Nanobody substitutions against a Pseudomonas LprI domain protein

The target was the lysozyme inhibitor LprI N-terminal domain-containing protein from Pseudomonas.

Target sequence: MRQWSGHARYLAEWAVHNNRVDYASVCTNHRRGSIDYRECRKAVKQHFKRICQQSRERYAQSADAEALAREQRYCSAANGFSPMG

Starting nanobody, numbered sequentially along the chain: QVQLVESGGGSVQAGGSLRLSCAASGTISGILAYGWFRQAPGKEREGVAALFTSDGATYYADSVKGRFTVSLDNAKNTVYLQMNSLKPEDTALYYCAALSLSGSTSGGSQPHEYWGQGTQVTVSA

Co-folded model of the target and the binder:
Amino acid sequence: MRQWSGHARYLAEWAVHNNRVDYASVCTNHRRGSIDYRECRKAVKQHFKRICQQSRERYAQSADAEALAREQRYCSAANGFSPMG
Amino acid sequence: QVQLVESGGGSVQAGGSLRLSCAASGTISGILAYGWFRQAPGKEREGVAALFTSDGATYYADSVKGRFTVSLDNAKNTVYLQMNSLKPEDTALYYCAALSLSGSTSGGSQPHEYWGQGTQVTVSA
Repeated sequence: MRQWSGHARYLAEWAVHNNRVDYASVCTNHRRGSIDYRECRKAVKQHFKRICQQSRERYAQSADAEALAREQRYCSAANGFSPMG
Repeated sequence: QVQLVESGGGSVQAGGSLRLSCAASGTISGILAYGWFRQAPGKEREGVAALFTSDGATYYADSVKGRFTVSLDNAKNTVYLQMNSLKPEDTALYYCAALSLSGSTSGGSQPHEYWGQGTQVTVSA
């Protein structure tokens, strides 16, 4: 389980399996259907976009294999994760 | 399983231009990114430019932004680095790199880095 403390006073959590984000797991530390759950998932989508960008820049600088793994994990999530679905 | 062959290096005066080529062959369908790197004598190797194959996104080192352009010709499987407004500090051995993931489909894939042998670029004042 991965964790991120968003600026909006919530803890966001998600699982990663086989270097892929489990989209259904995102923010399940909040009650499903709550405002906190929905806002958490929207914030996490934006966070995935930021990690994706940063990971690509890191790879471009150093060919870092860990940066590639992060790029694959979070760029796929940045494009594929739907916070409303 | 991926072979990379660079060409196009040479000597040029400051302000000049060169285009480097990197021809990729072999099992290239799995390549996720191409990169250009350079190393000057006595310095660490540094990234110059990168191109991600999924969406064509490009990234550049600050020292080359606006002067260098990376591109991919999918029909020829060739990556280019167009270098304009060259400066003496651009003098280096330039390497093409390709990064793929191969192995298990369950996310245990190992990154494979493929490197060319490099092509020398020399920029005289």

All structures and binding outcomes below are computational predictions, not measurements.

Trial 1 made Y59D in the binder's CDR2, and computed binding went down. The binder's Tyr59 had rested against Arg56 and Glu57 on a target helix, whereas the variant could not be placed with confidence. Aspartate probably covered too little of this surface and brought a negative charge near Glu57.

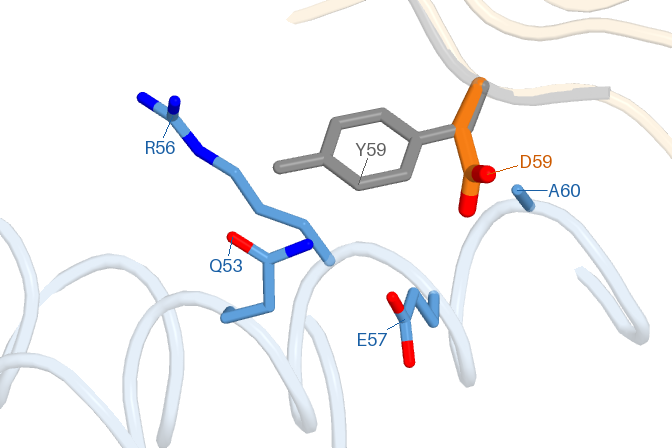
Y59D laid onto the earlier pose near target Gln53, Arg56, Glu57 and Ala60, with the old side chain gray, the new one orange and target residues blue. Here and below, any dashes link polar atoms that lie close in one sampled model; some don't hold up in repeat predictions, and the text doesn't count them.

Trial 2 tested D55W, also in CDR2, and the predicted effect was negative. The binder's Asp55 had formed a salt bridge with target Arg56. Tryptophan cannot supply that complementary charge, which may explain why no reliable pose emerged.

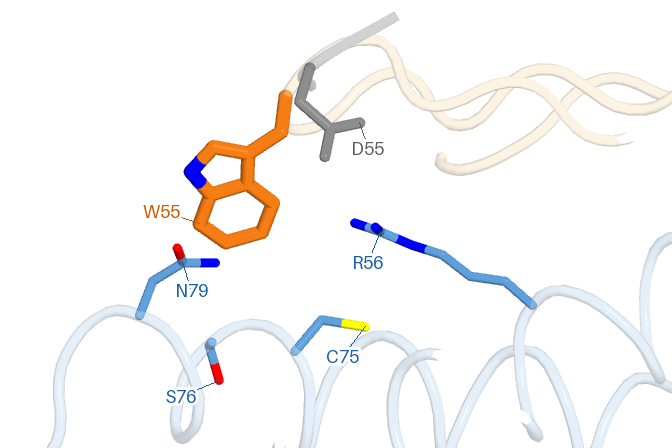
D55W with target Arg56, Cys75, Ser76 and Asn79.

Trial 3 combined G35R in CDR1 with L101F in CDR3, and predicted binding was improved. Gly35 had only grazed target Tyr59, but arginine reached across target Tyr59, Ala60 and Ala63 and hydrogen-bonded to the Ala60 backbone. Phe101 met target Gln72, as leucine had. The pose shifted: the binder's Glu113 gained a hydrogen bond to target Tyr59, while its Leu32, Ala33 and Phe37 lost contact with target Gln72, Tyr59 and Ala63, respectively. This trial alone could not apportion the gain, and both substitutions entered the baseline.

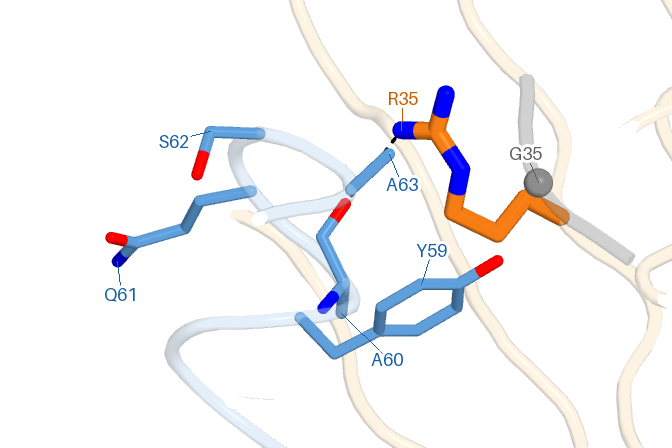
G35R beside the target stretch from Tyr59 to Ala63.

Trial 4 paired F52Y in CDR2 with F101I, and computed binding fell sharply. The binder's Phe52 had lain against target Arg56, Tyr59 and Glu71, and Phe101 against Gln72. The variant had no dependable pose. An added hydroxyl in a snug site or a branched side chain at 101 could have been responsible.

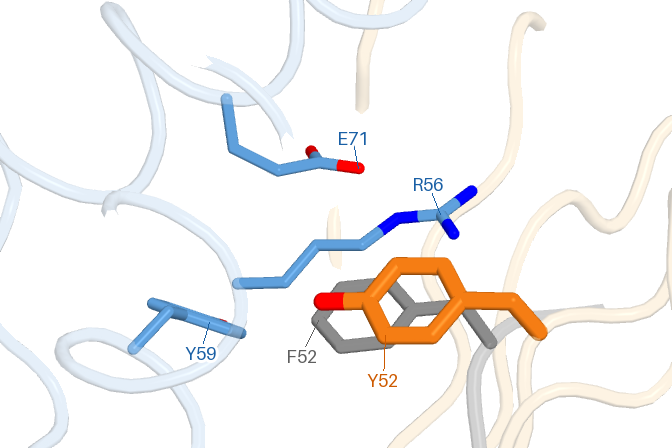
F52Y among target Arg56, Tyr59 and Glu71.

In trial 5, F101L and P111L together were predicted to diminish binding greatly. These CDR3 positions had contacted target Gln72 and Leu68, respectively, and the position of the altered binder was uncertain. Proline restricts the backbone, so replacing it may have loosened the loop.

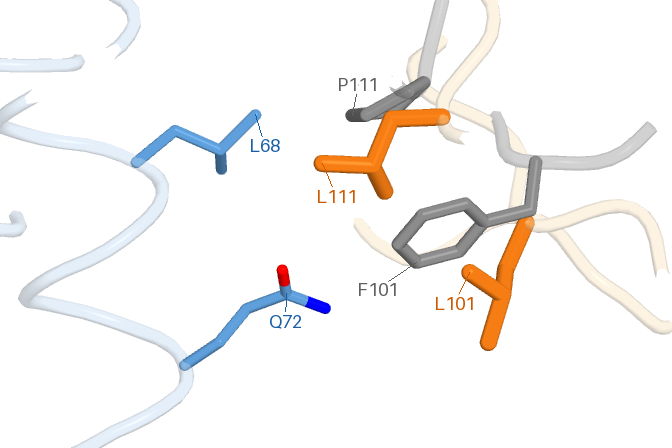
P111L and F101L with target Leu68 and Gln72.

Trial 6 made F101L alone, and computed binding went up. Leucine only brushed target Gln72, where phenylalanine had made fuller contact, so the contacts did not explain the gain. The result did point to P111L as the damaging substitution in trial 5. This variant became the baseline, and because it differed from the start only by G35R, it also showed that Arg35 was favorable in the predictions.

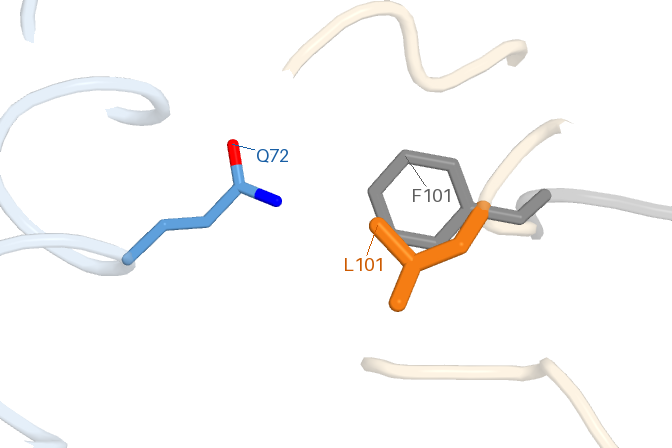
F101L next to target Gln72.

Trial 7 introduced S54G in CDR2, with a strongly negative predicted effect. The binder's Ser54 had hydrogen-bonded to target Arg56, and with glycine no convincing complex was found. Losing the hydroxyl and making the loop more flexible could both have weakened the hold on that arginine.

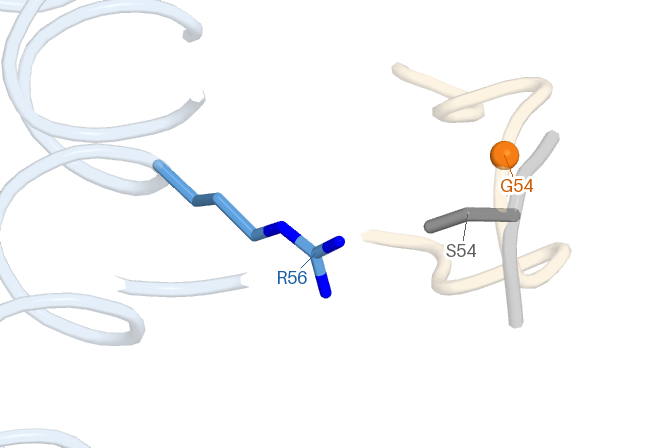
S54G beside target Arg56.

With E113N in trial 8, predicted binding was greatly reduced. Glu113, in CDR3, had formed a hydrogen bond with target Tyr59, and the variant gave no trustworthy pose. Asparagine is shorter and uncharged, so it may have been unable to reach or hold the same partner.

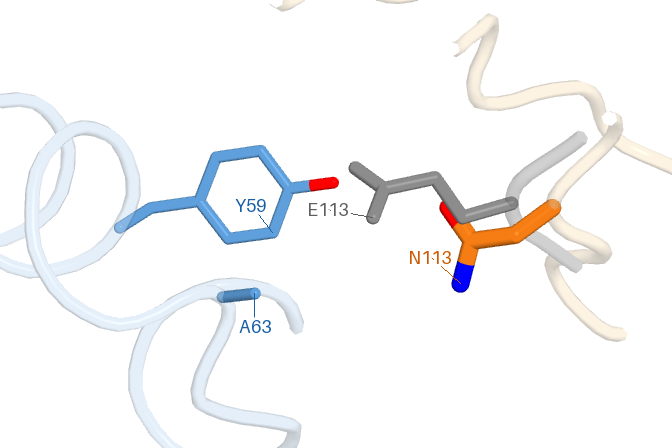
E113N near target Tyr59 and Ala63.

Trial 9 joined G107S and S109I in CDR3, and computed binding dropped steeply. Gly107 had lightly touched Asn18 in a target loop, and Ser109 had skimmed target Gln72. Neither replacement kept a stable contact, although the binder's Arg35 gained a hydrogen bond to the target Tyr59 backbone. Such small contact changes did not readily explain the drop, which may have reflected an altered loop shape.

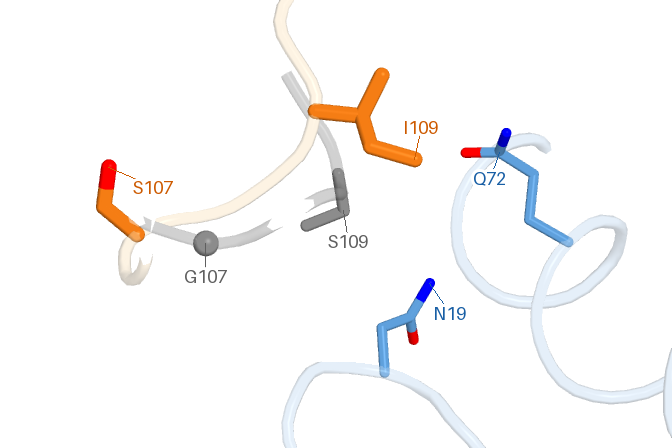
S109I and G107S with target Asn19 and Gln72.

Trial 10 tried S109P, which was predicted to diminish binding markedly. Proline lost the serine's faint contact with target Gln72. The binder's Arg35 again bonded to the target Tyr59 backbone, but no longer lay against Ala60. As in trial 9, a hydrophobic residue with a more restricted backbone had replaced Ser109, suggesting that the loop preferred something small and polar there.

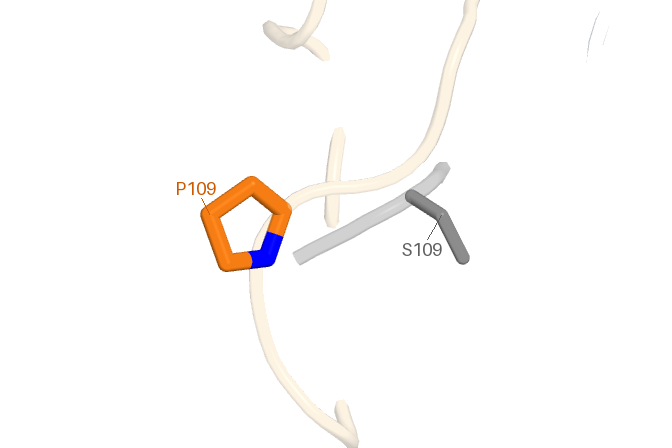
S109P with the old binder laid onto the new pose, and no target residue close enough to be drawn.

Trial 11 combined L32N in CDR1 with L99Y in CDR3, and the predicted effect was heavily negative. Leu32 had been just within reach of target Gln72, while Leu99 had sat against target Tyr59 and Leu68. No pose could be assigned with confidence. Tyrosine may have crowded that site, but the polar replacement at 32 could also have contributed.

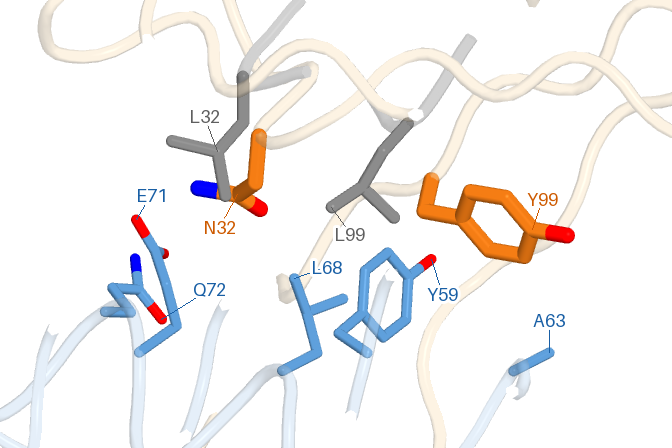
L99Y and L32N with target Tyr59, Ala63, Leu68, Glu71 and Gln72.

Trial 12 made L99G, and predicted binding was improved. Glycine had only marginal contact with target Tyr59 and Leu68, but the binder's Leu32 now met Leu68, and its Ala33 returned to target Tyr59. The binder's Arg35 gained a hydrogen bond to the target Tyr59 backbone while leaving Ala60 and Ala63, and framework Gly47 lost its backbone hydrogen bond with target Gln61. Removing the leucine apparently let CDR1 settle closer to the target. Gly99 was carried into the baseline.

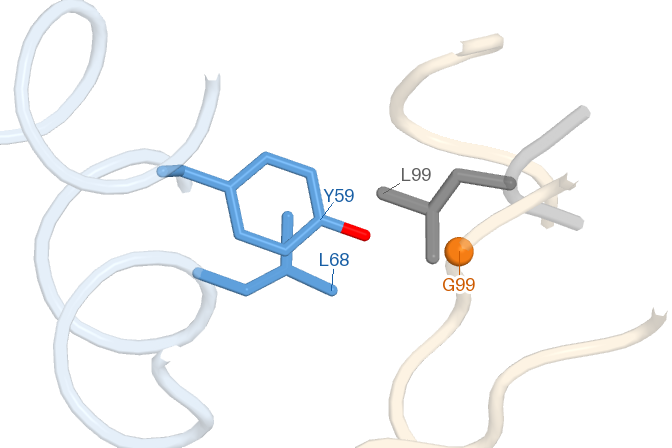
L99G beside target Tyr59 and Leu68.

In trial 13, R35Y sent computed binding far down. Arg35 had hydrogen-bonded to the backbone of target Tyr59 and Ser62, besides bonding to and lying against the Tyr59 side chain. The new tyrosine kept the side-chain interactions and touched target Ala63, as did the binder's Phe37, but the backbone bonds disappeared. The binder's Glu113 also lost its hydrogen bond to target Tyr59. A rigid ring may have fitted this space less well than a flexible arginine, disturbing its neighbors.

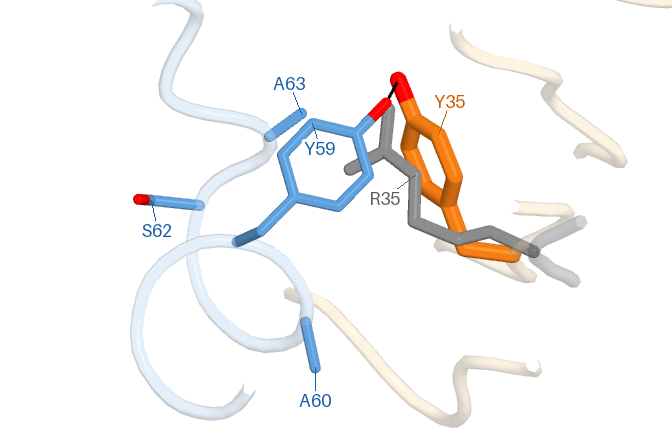
R35Y with target Tyr59, Ala60, Ser62 and Ala63.

Trial 14 tested G99S, and predicted binding was much reduced. Serine added a hydrogen bond to target Tyr59, which glycine had scarcely contacted. Meanwhile the binder's Arg35 lost its bond to the target Ser62 backbone and gained contact with Ala63. Since glycine outperformed both leucine and serine, the position probably benefited from empty space or backbone freedom more than from a side-chain contact.

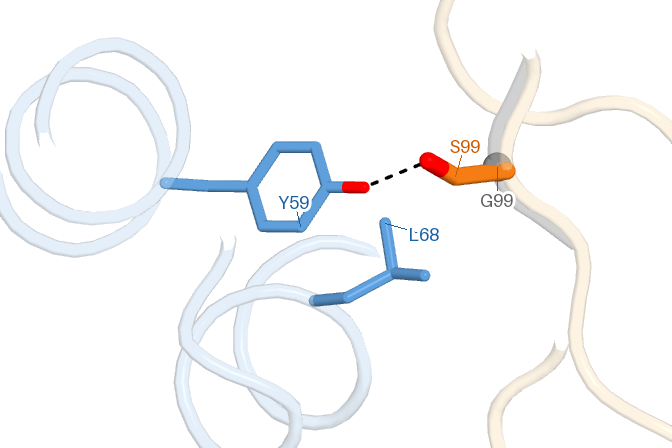
G99S near target Tyr59 and Leu68.

Trial 15 paired Y59T with L101S, and the predicted effect was negative. Threonine kept the binder tyrosine's contacts with target Glu57 and Ala60 but not Arg56, which also lost its hydrogen bond from the binder's Ser54. Leu101 had by now been nestled against target Leu68, Ala69 and Gln72, whereas serine made no lasting contact. The binder's Pro111 moved from target Ala65 to Leu68, and its Arg35 picked up Ala63. Both smaller side chains gave up packing, so either could have caused the decline.

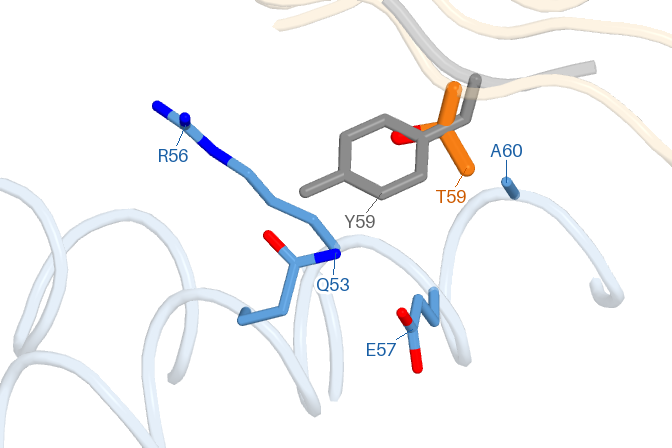
Y59T with target Gln53, Arg56, Glu57 and Ala60.

F52L, in trial 16, was predicted to diminish binding severely. The binder's Phe52 had spanned target Arg56, Tyr59 and Glu71, and the leucine variant lacked a credible pose. Hydrophobicity alone seemed insufficient, probably because a flat aromatic face suits the neighboring arginine and tyrosine better than a branched aliphatic group does.

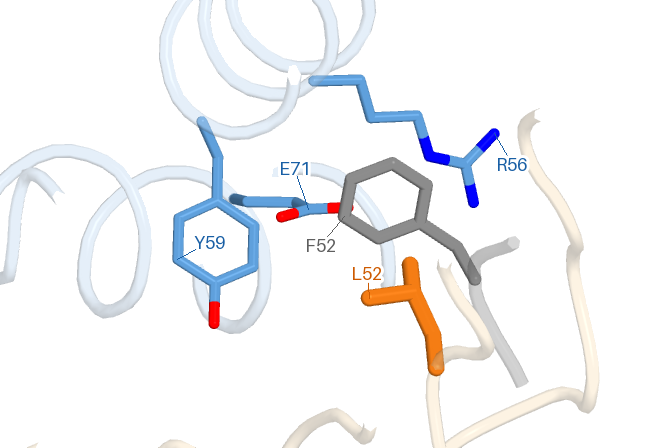
F52L among target Arg56, Tyr59 and Glu71.

Trial 17 made D55S, and computed binding went down substantially. The substitution removed the carboxylate that had paired with target Arg56, and the complex could not be modelled reliably. Small serine and bulky tryptophan had now both fared worse than aspartate, suggesting that charge mattered more than size.

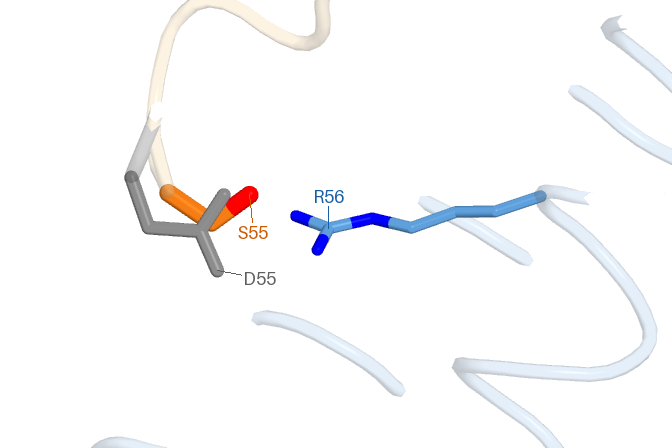
D55S laid onto the earlier pose beside target Arg56.

Trial 18 introduced Y59L, and predicted binding was sharply reduced. The binder's Tyr59 had covered target Arg56, Glu57 and Ala60, while leucine left the pose unresolved. Together with the aspartate and threonine variants, this suggested that the largely polar helix surface favored tyrosine's broad ring and hydroxyl.

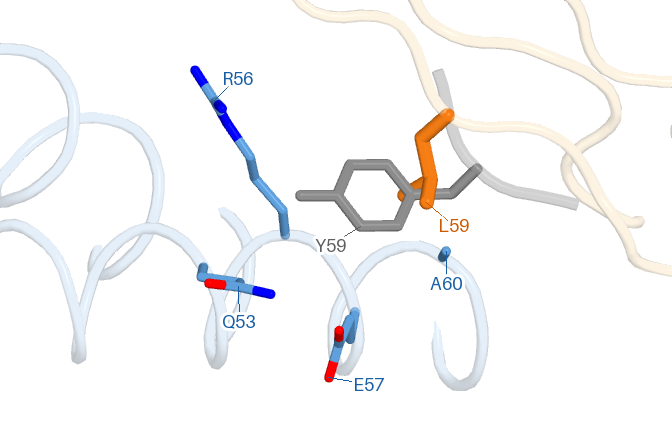
Y59L with target Gln53, Arg56, Glu57 and Ala60.

Trial 19 combined R35S with L101M, which was predicted to boost binding greatly. Serine gave up the arginine's hydrogen bonds to target Tyr59 and Ser62 and retained only a glancing contact with Tyr59. Methionine occupied the same patch as leucine, against target Leu68, Ala69 and Gln72. In the binder's framework, Phe37 gained contact with target Gln61 and Ala63, and Gly47 recovered its backbone hydrogen bond with Gln61. A smaller residue at 35 may have let the framework approach, and flexible methionine may have fitted the helix better, but neither substitution was tested alone. Both were kept.

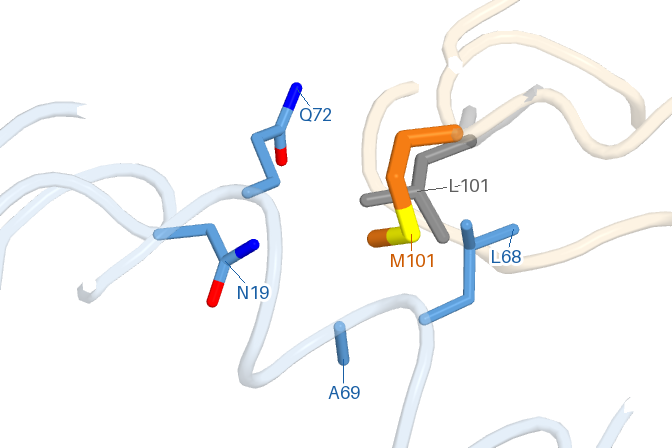
L101M with target Asn19, Leu68, Ala69 and Gln72.

The trial 19 design was the best overall. It differed from the start by G35S, L99G and L101M, had a confidently modelled interface, and showed greatly improved predicted binding.

Final nanobody sequence: QVQLVESGGGSVQAGGSLRLSCAASGTISGILAYSWFRQAPGKEREGVAALFTSDGATYYADSVKGRFTVSLDNAKNTVYLQMNSLKPEDTALYYCAAGSMSGSTSGGSQPHEYWGQGTQVTVSA

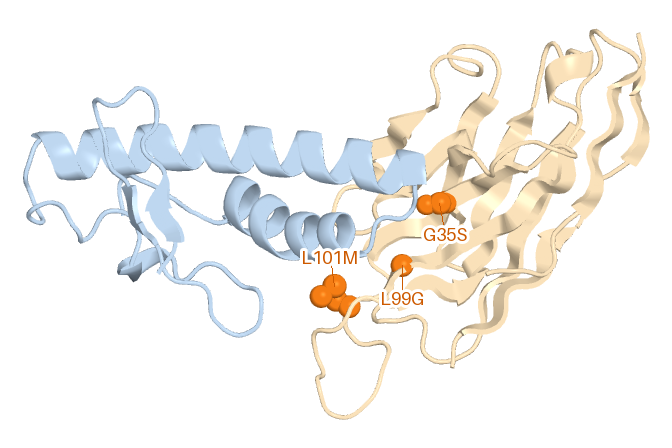
The whole final complex, with the target pale blue, the binder pale orange and side chains that differ from the start shown as orange spheres.

The predictions favored a binder that held target Arg56 with CDR2: an acidic Asp55 for the salt bridge, a Ser54 hydroxyl for hydrogen bonding, and aromatic Phe52 and Tyr59 alongside. In the final model, the binder's Tyr59 also hydrogen-bonded to target Gln53. Every variant that changed one of these positions had lower computed binding.

Around target Tyr59, the predictions favored a long acidic Glu113 as a hydrogen-bond partner and glycine at binder position 99, whose backbone bonded to that tyrosine in the final model. Position 35 did well with flexible arginine and, in combination with Gly99 and Met101, with small serine. The target's Leu68, Ala69 and Gln72 were best served by a flexible aliphatic side chain at binder position 101, supported by Leu32. Framework Phe37, Gly47 and Trp115 covered target Gln61 to Ala63, although they were never varied.

The predictions argued against removing the charge at binder position 55, losing the rings at 52 or 59, shortening Glu113, placing tyrosine at 35 or adding a side chain at 99. They also favored leaving Ser109 and Pro111 in place, probably to preserve the shape of CDR3. Added contacts did not reliably raise computed binding, and near target Tyr59 the best design left room for the surrounding residues to fit.